Designing a minibinder for a MerR family transcriptional regulator

How can a small protein cover a surface that is both greasy and charged? This site on a MerR family transcriptional regulator from Actinomycetes is mostly helical, with leucines, alanines and a valine lying among arginines and glutamates. Burying nonpolar groups is generally favorable, whereas taking water away from a charge carries a cost unless a polar partner replaces it.

The target sequence is: MGARAERKAFYGIAEIADALGLNRQLVTAWRRRRSHGIPEPDGELSSGPIWRGTTIEPWIDVVRSQRDSPAQPISPEVALQAGRRMLRVAALLLEEPIRLKLLSQSLAEARELLPIAEDAADDPLGRAVREVLSPLRTEPSNLQRFRRKVLAELTHLETLVELAAESLPEADSAG

The starting binder, a helical protein of 77 residues, is: MNLEELKKALSKIISLLGPSSEPVSQKDLKRVLKLLREAKRFIQSPAFSKELSEEIIRILRKEFKKMTPEERKEFFE

Backbone model:
Amino acid sequence: MGARAERKAFYGIAEIADALGLNRQLVTAWRRRRSHGIPEPDGELSSGPIWRGTTIEPWIDVVRSQRDSPAQPISPEVALQAGRRMLRVAALLLEEPIRLKLLSQSLAEARELLPIAEDAADDPLGRAVREVLSPLRTEPSNLQRFRRKVLAELTHLETLVELAAESLPEADSAG
Amino acid sequence: MNLEELKKALSKIISLLGPSSEPVSQKDLKRVLKLLREAKRFIQSPAFSKELSEEIIRILRKEFKKMTPEERKEFFE
């Protein structure tokens, strides 16, 4: 049984998230970054952005059809890049002072990989990538807490790299 | 390991992984794993929490918040 075919005249973030079976914070991140082709809102209420059903439903249908496709294993190259991008975020968070413009750019780059990781097959590498990227699922409101979370989740990076290395071809032994 | 050594380890790992357009050798992945193991041990230690103290971050934020837009512009050129 697929998703319900309930149509609404208007959608907010919560309604979009419910229609996609996603966390509200993830949909908020997609909207803020303009990722996945999310349409511009038709208006703004005190409770947040609002879309007419005619604006957002075609996009919802496309996203749902993509999620209903068989999940594919994440490639080890993409997994390693997810790790690398989160390492750059962590490194910037450890600078004194923190260069906020560069941090914002590095977060955007890391977030590009989040939907790929969320859509990937539920195998050990995919799970490791999702753990490493998990701090990106929420909007940071406290820089210290965000830094601790990013660094804590980097502990999963050892597993990510081990699994990626097992999946990569033995292109060159020792030179 | 201390906080400064962690920063250096992260920079080295980023360098070894390289840009997305280049394959990563198995030799470099082994070096990345060695560095990650050391970093993981430190991050999970009580020493890490102490060195990453909230006080240091709060002090830096207070200094940045006290600057006027003109002072911030001058400070950053």

All structures here are computed, and every statement about binding rests on a prediction of the interface, with nothing measured. Each variant is made from the best design so far, called the template, and compared with it.

1. P19D+E63Y is predicted to bind about as tightly as the starting design, which remains the template. Loop residue P19 only grazes target Q81 and R84, and the aspartate only grazes R84. In helix 3, E63 has no stable partner, while the tyrosine brushes target E96 and P97. Both positions appear peripheral in this model.

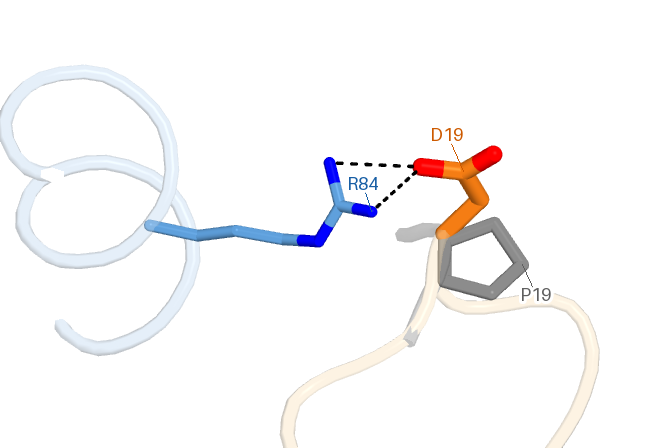
P19D is shown beside target R84, with the old side chain in gray, the new one in orange and the target in blue. Only one of the repeated predictions is pictured each time, with dashes for its possible hydrogen bonds; a bond that most other predictions lack is treated as absent in the text.

2. I14S+K40R+I43V is predicted to bind far more weakly and is dropped. In helix 1, I14 lies against target R84, L87 and R88, and its backbone hydrogen-bonds to R84. The small, polar serine keeps only glancing contact. In helix 2, R40 preserves the salt bridge to target E158, and V43 settles against target L151 and L154. Lost packing at position 14 is the likeliest cause, although the three changes are not separated.

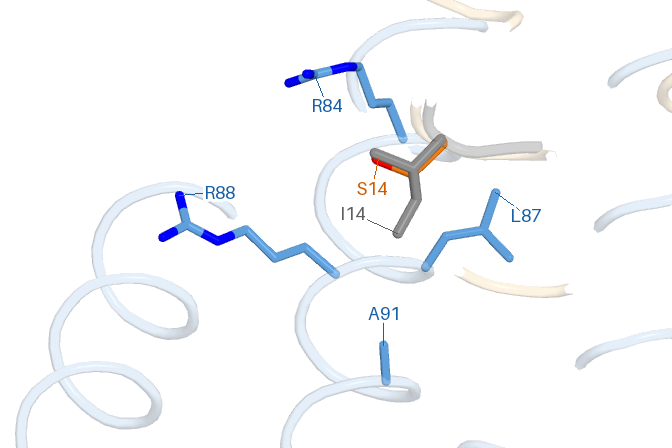
I14S is shown with target R84, L87, R88 and A91.

3. With Q44E+E54K, predicted binding is much weaker, so the template stands. Position 44 in helix 2 rests on target T155 before and after. In helix 3, E54 hydrogen-bonds to target Q144, whereas the lysine finds no lasting partner. Charge may contribute: the variant makes helix 3 more positive where it passes target R147 and R148, and adds an acid to the helix facing target E158.

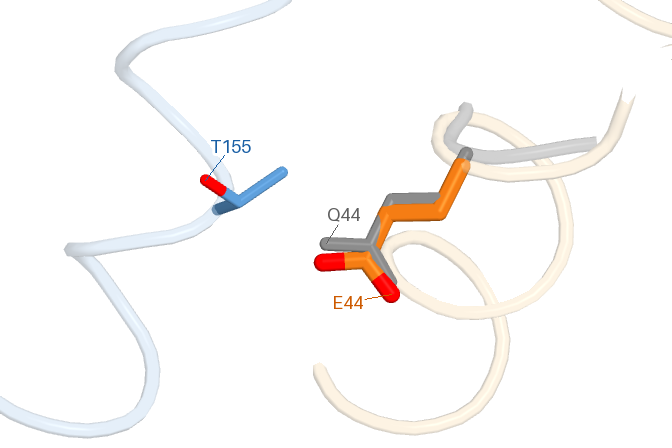
Q44E is shown next to target T155.

4. P19G+L29V+I56V is predicted to bind more weakly and is not kept. L29 in helix 2 spans target L80 and A165, but the shorter valine reaches only A165. G19 remains marginal, and its loop neighbors G18 and S20 lose contacts with target Q81. V56 in helix 3 gains packing against target Q144. Reduced reach at position 29 or a looser loop could explain the decline.

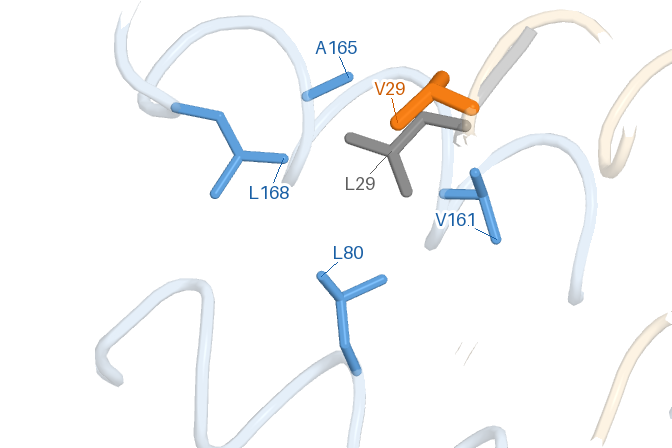
L29V is shown among target L80, V161, A165 and L168.

5. L33R+E54R also leaves the template in place, since it is predicted to bind far more weakly. L33 in helix 2 covers target E158, V161 and E162. The arginine loses the E158 contact and forms no salt bridge with either glutamate, a reminder that nearby opposite charges need not pair. R54 gives up the hydrogen bond to target Q144 and, like the earlier lysine, may be unwelcome near the target's arginines.

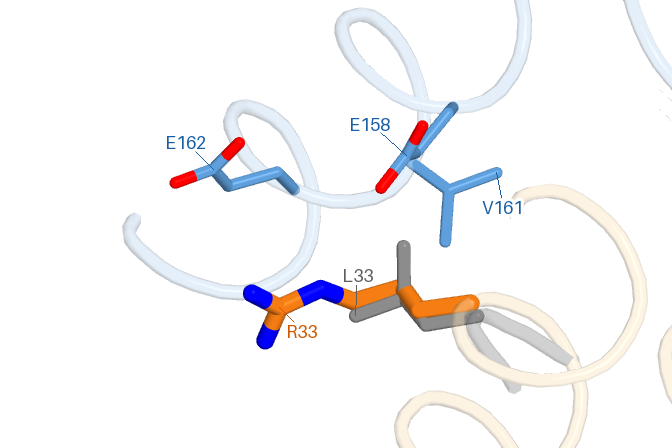
L33R is shown facing target E158, V161 and E162.

6. For L6A+L36F, predicted binding falls sharply, and the variant is discarded. In the template, L6 in helix 1 meets target L94, while L36 in helix 2 sits against target L157 and V161. The variant cannot be placed reliably, so its contacts are unknown. Alanine may leave a gap, and the rigid phenylalanine ring may crowd a space suited to leucine.

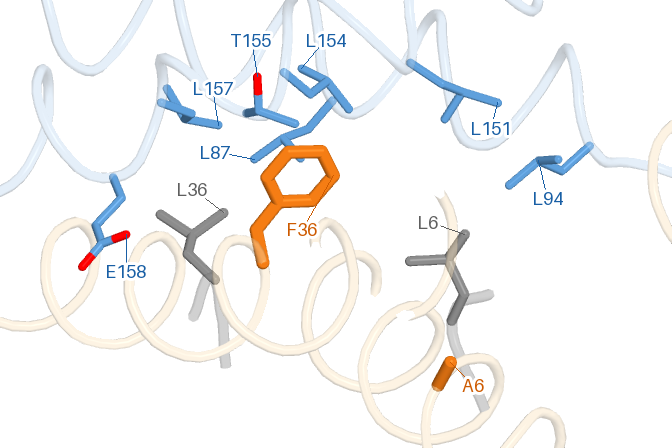
L6A+L36F is laid onto the template's pose, near target L94, L154, L157 and E158.

7. P19D+S49E leaves predicted binding essentially unchanged and is not adopted. This time D19 forms a salt bridge with target R84. Position 49 in helix 3, previously without a stable partner, forms another with target R148. Why two new ion pairs bring no clear gain is uncertain, but exposed salt bridges often do little more than repay the cost of displacing water.

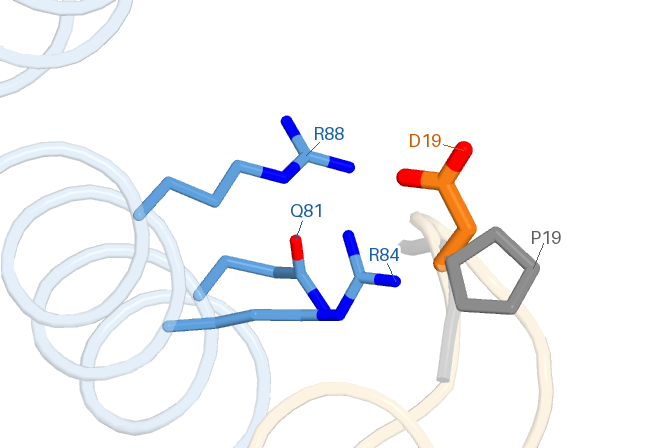
P19D is shown with target Q81, R84 and R88.

8. K40E+I56L is predicted to bind much more weakly and is set aside. The template's K40 lies on target T155 and pairs with target E158, while I56 only skims target E96. No dependable pose emerges for the variant. Turning the attraction to E158 into repulsion seems more damaging than exchanging two similar nonpolar side chains, though neither change is tested alone.

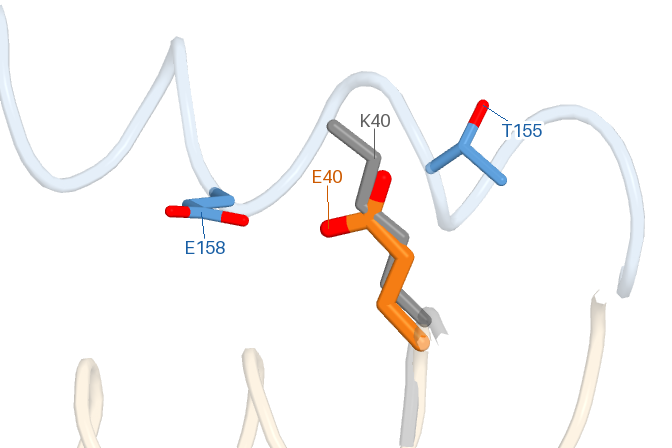
K40E is shown beside target T155 and E158.

9. Q26N+L29F+E54L is predicted to bind more tightly and becomes the template. F29 keeps the leucine's contacts with target L80 and A165 and extends to V161 and L168. In the same helix, N26 trades a hydrogen bond to the backbone of target A165 for packing against target E170. L54 loses the bond to target Q144, so that bond is evidently dispensable here. The pose also shifts: binder I14 leaves target R84 and R88, while the backbone of binder L17 gains a hydrogen bond to R84. Fuller coverage of the nonpolar patch by F29 is a plausible explanation, consistent with the valine result, but the gain belongs to the three changes together.

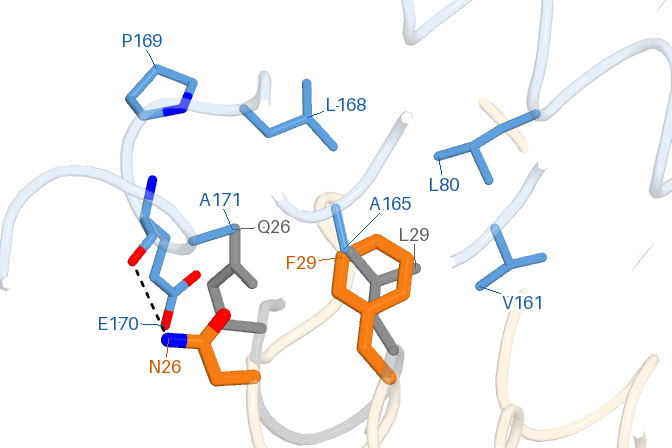
Q26N+L29F is shown with target L80, V161, A165, L168 and E170.

10. Against this new template, L10H+G18D is predicted to bind far more weakly and is rejected. L10 in helix 1 rests on target A90, and the backbone of loop residue G18 hydrogen-bonds to target R84. The variant has no trustworthy pose. Histidine may be too polar for the leucine's surroundings, and aspartate may resist a backbone shape that glycine adopts easily.

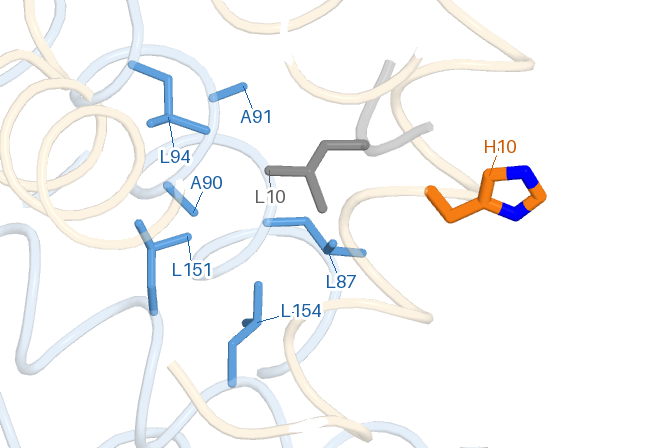
L10H is laid onto the template's pose, among target L87, A90, A91 and L94.

11. Predicted binding is far weaker for L6K+N26H, and neither change is retained. Binder L6, which meets target L94 in the starting design, becomes charged, and N26, which lies against target E170, becomes bulkier. With no reliable placement, the new contacts cannot be read. Both variants that replace L6 fare badly, suggesting that it supports the interface or the binder's own fold, though each carries a second change.

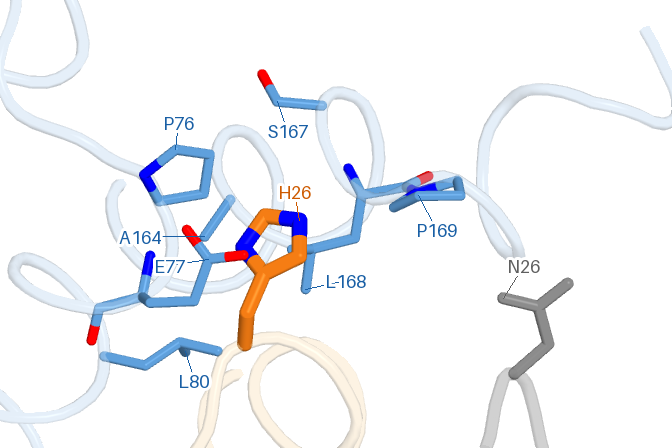
N26H is laid onto the template's pose, near target L80, A164, S167 and L168.

12. S20N+Q44H is predicted to bind much more weakly, leaving the template as it is. Loop position 20 makes only faint contact with target Q81 either way, and H44 sits more fully on target T155 than the glutamine does. Elsewhere, binder L17 loses its hydrogen bond to target R84, and binder I43 its packing against T155. Yet binder I14 regains contact with R84, and binder R37 pairs with target E162. These mixed shifts do not explain so large a drop.

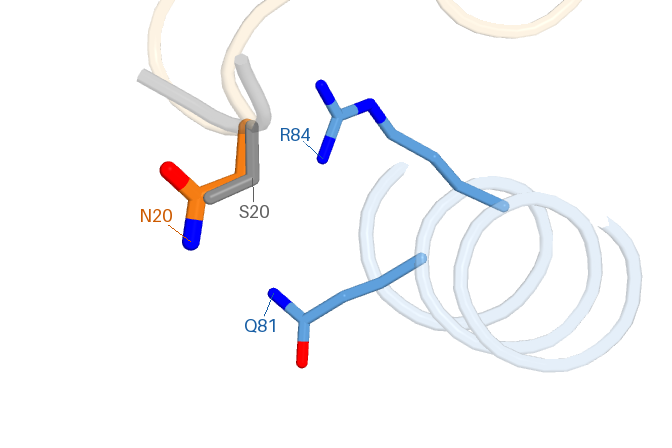
S20N is shown with target Q81 and R84.

13. With I56E+F75Y, the design is predicted to bind more tightly, and both changes enter the template. E56 keeps the isoleucine's packing against target Q144 and adds salt bridges to target R147 and R148. Position 75 in helix 4 has no persistent target contact as either residue. The glutamate is therefore the likelier contributor, probably because it both packs and complements a cluster of positive charge, although an indirect effect of Y75 remains possible.

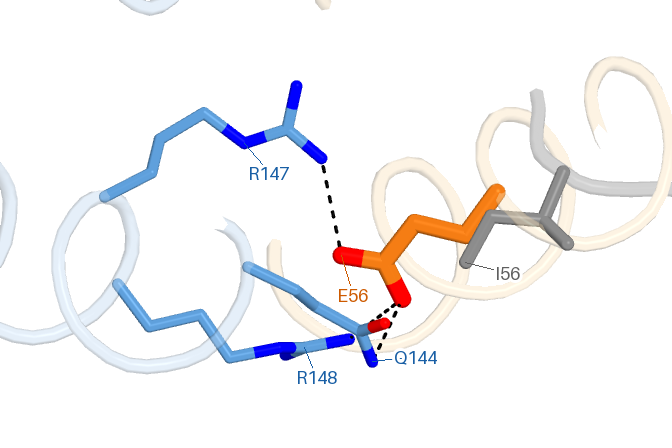
I56E is shown with target Q144, R147 and R148.

14. I43S+S53L greatly weakens predicted binding and is dropped. In the template, I43 in helix 2 lies against target L151 and T155, and S53 in helix 3 hydrogen-bonds to target R148. The variant's pose is too uncertain to interpret. Each change plausibly mismatches its surroundings, since serine offers little nonpolar surface and a leucine side chain cannot hydrogen-bond.

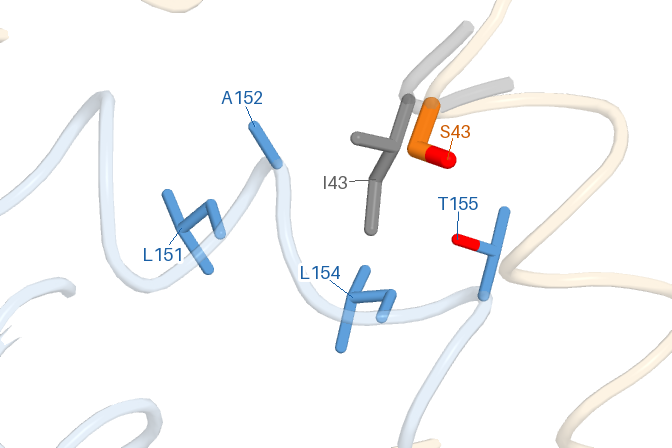
I43S is shown beside target L151, A152, L154 and T155.

15. N26Q+S49E+E77Q is predicted to bind about as tightly as the template, which is retained. Q26 recovers the hydrogen bond to the backbone of target A165 and lies closer against target E170. E49 replaces the serine's hydrogen bond to target R148 with a salt bridge, while the binder's last residue, 77, still has no stable contact. Glutamate at position 49 again accompanies no clear gain.

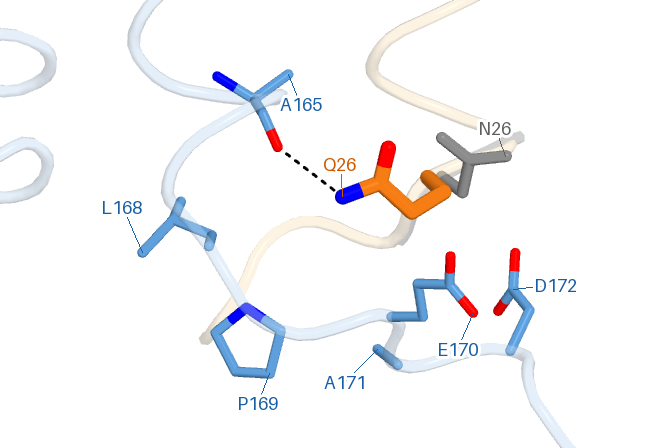
N26Q is shown with target A165, L168, P169 and E170.

The best design overall is variant 13, which carries Q26N+L29F+E54L+I56E+F75Y. It is predicted to bind more tightly than the start, and its interface is modelled with confidence.

Its sequence is: MNLEELKKALSKIISLLGPSSEPVSNKDFKRVLKLLREAKRFIQSPAFSKELSLEEIRILRKEFKKMTPEERKEYFE

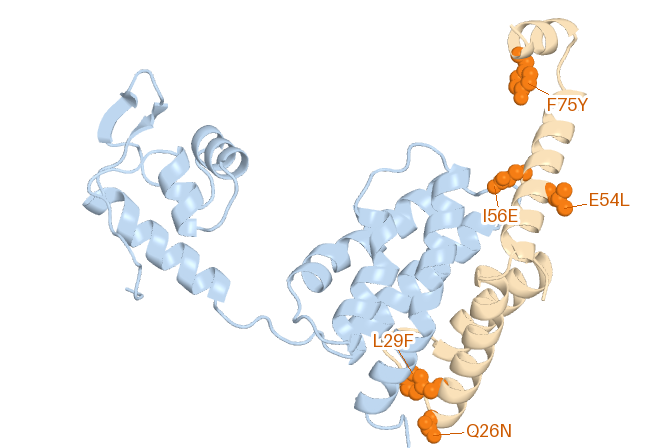
The final complex is shown with the target in pale blue, the binder in pale orange and the side chains that differ from the start as orange spheres.

For this target, the predictions favor a broad nonpolar face bordered by matching charges. On binder helix 1, sizeable aliphatic side chains at positions 10, 13 and 14 cover target A90 and L87, and the backbone at 17 and 18 hydrogen-bonds to target R84. On helix 2, an aromatic ring at 29 and aliphatic residues at 32, 33 and 36 surround target V161, while I43 covers target L151. Positive side chains at binder 37 and 40 meet target E158. On helix 3, glutamate at 56 pairs with target R147 and R148, supported by serines at 49 and 53.

Because the changes come in groups, the cautions are inferences. The predictions disfavor small or polar replacements at binder positions 6, 10, 14, 33 and 43, a shorter side chain at 29, extra bulk at 36, an acid at 40 and a positive charge at 54. They show no clear reward for adding salt bridges at 19 or 49.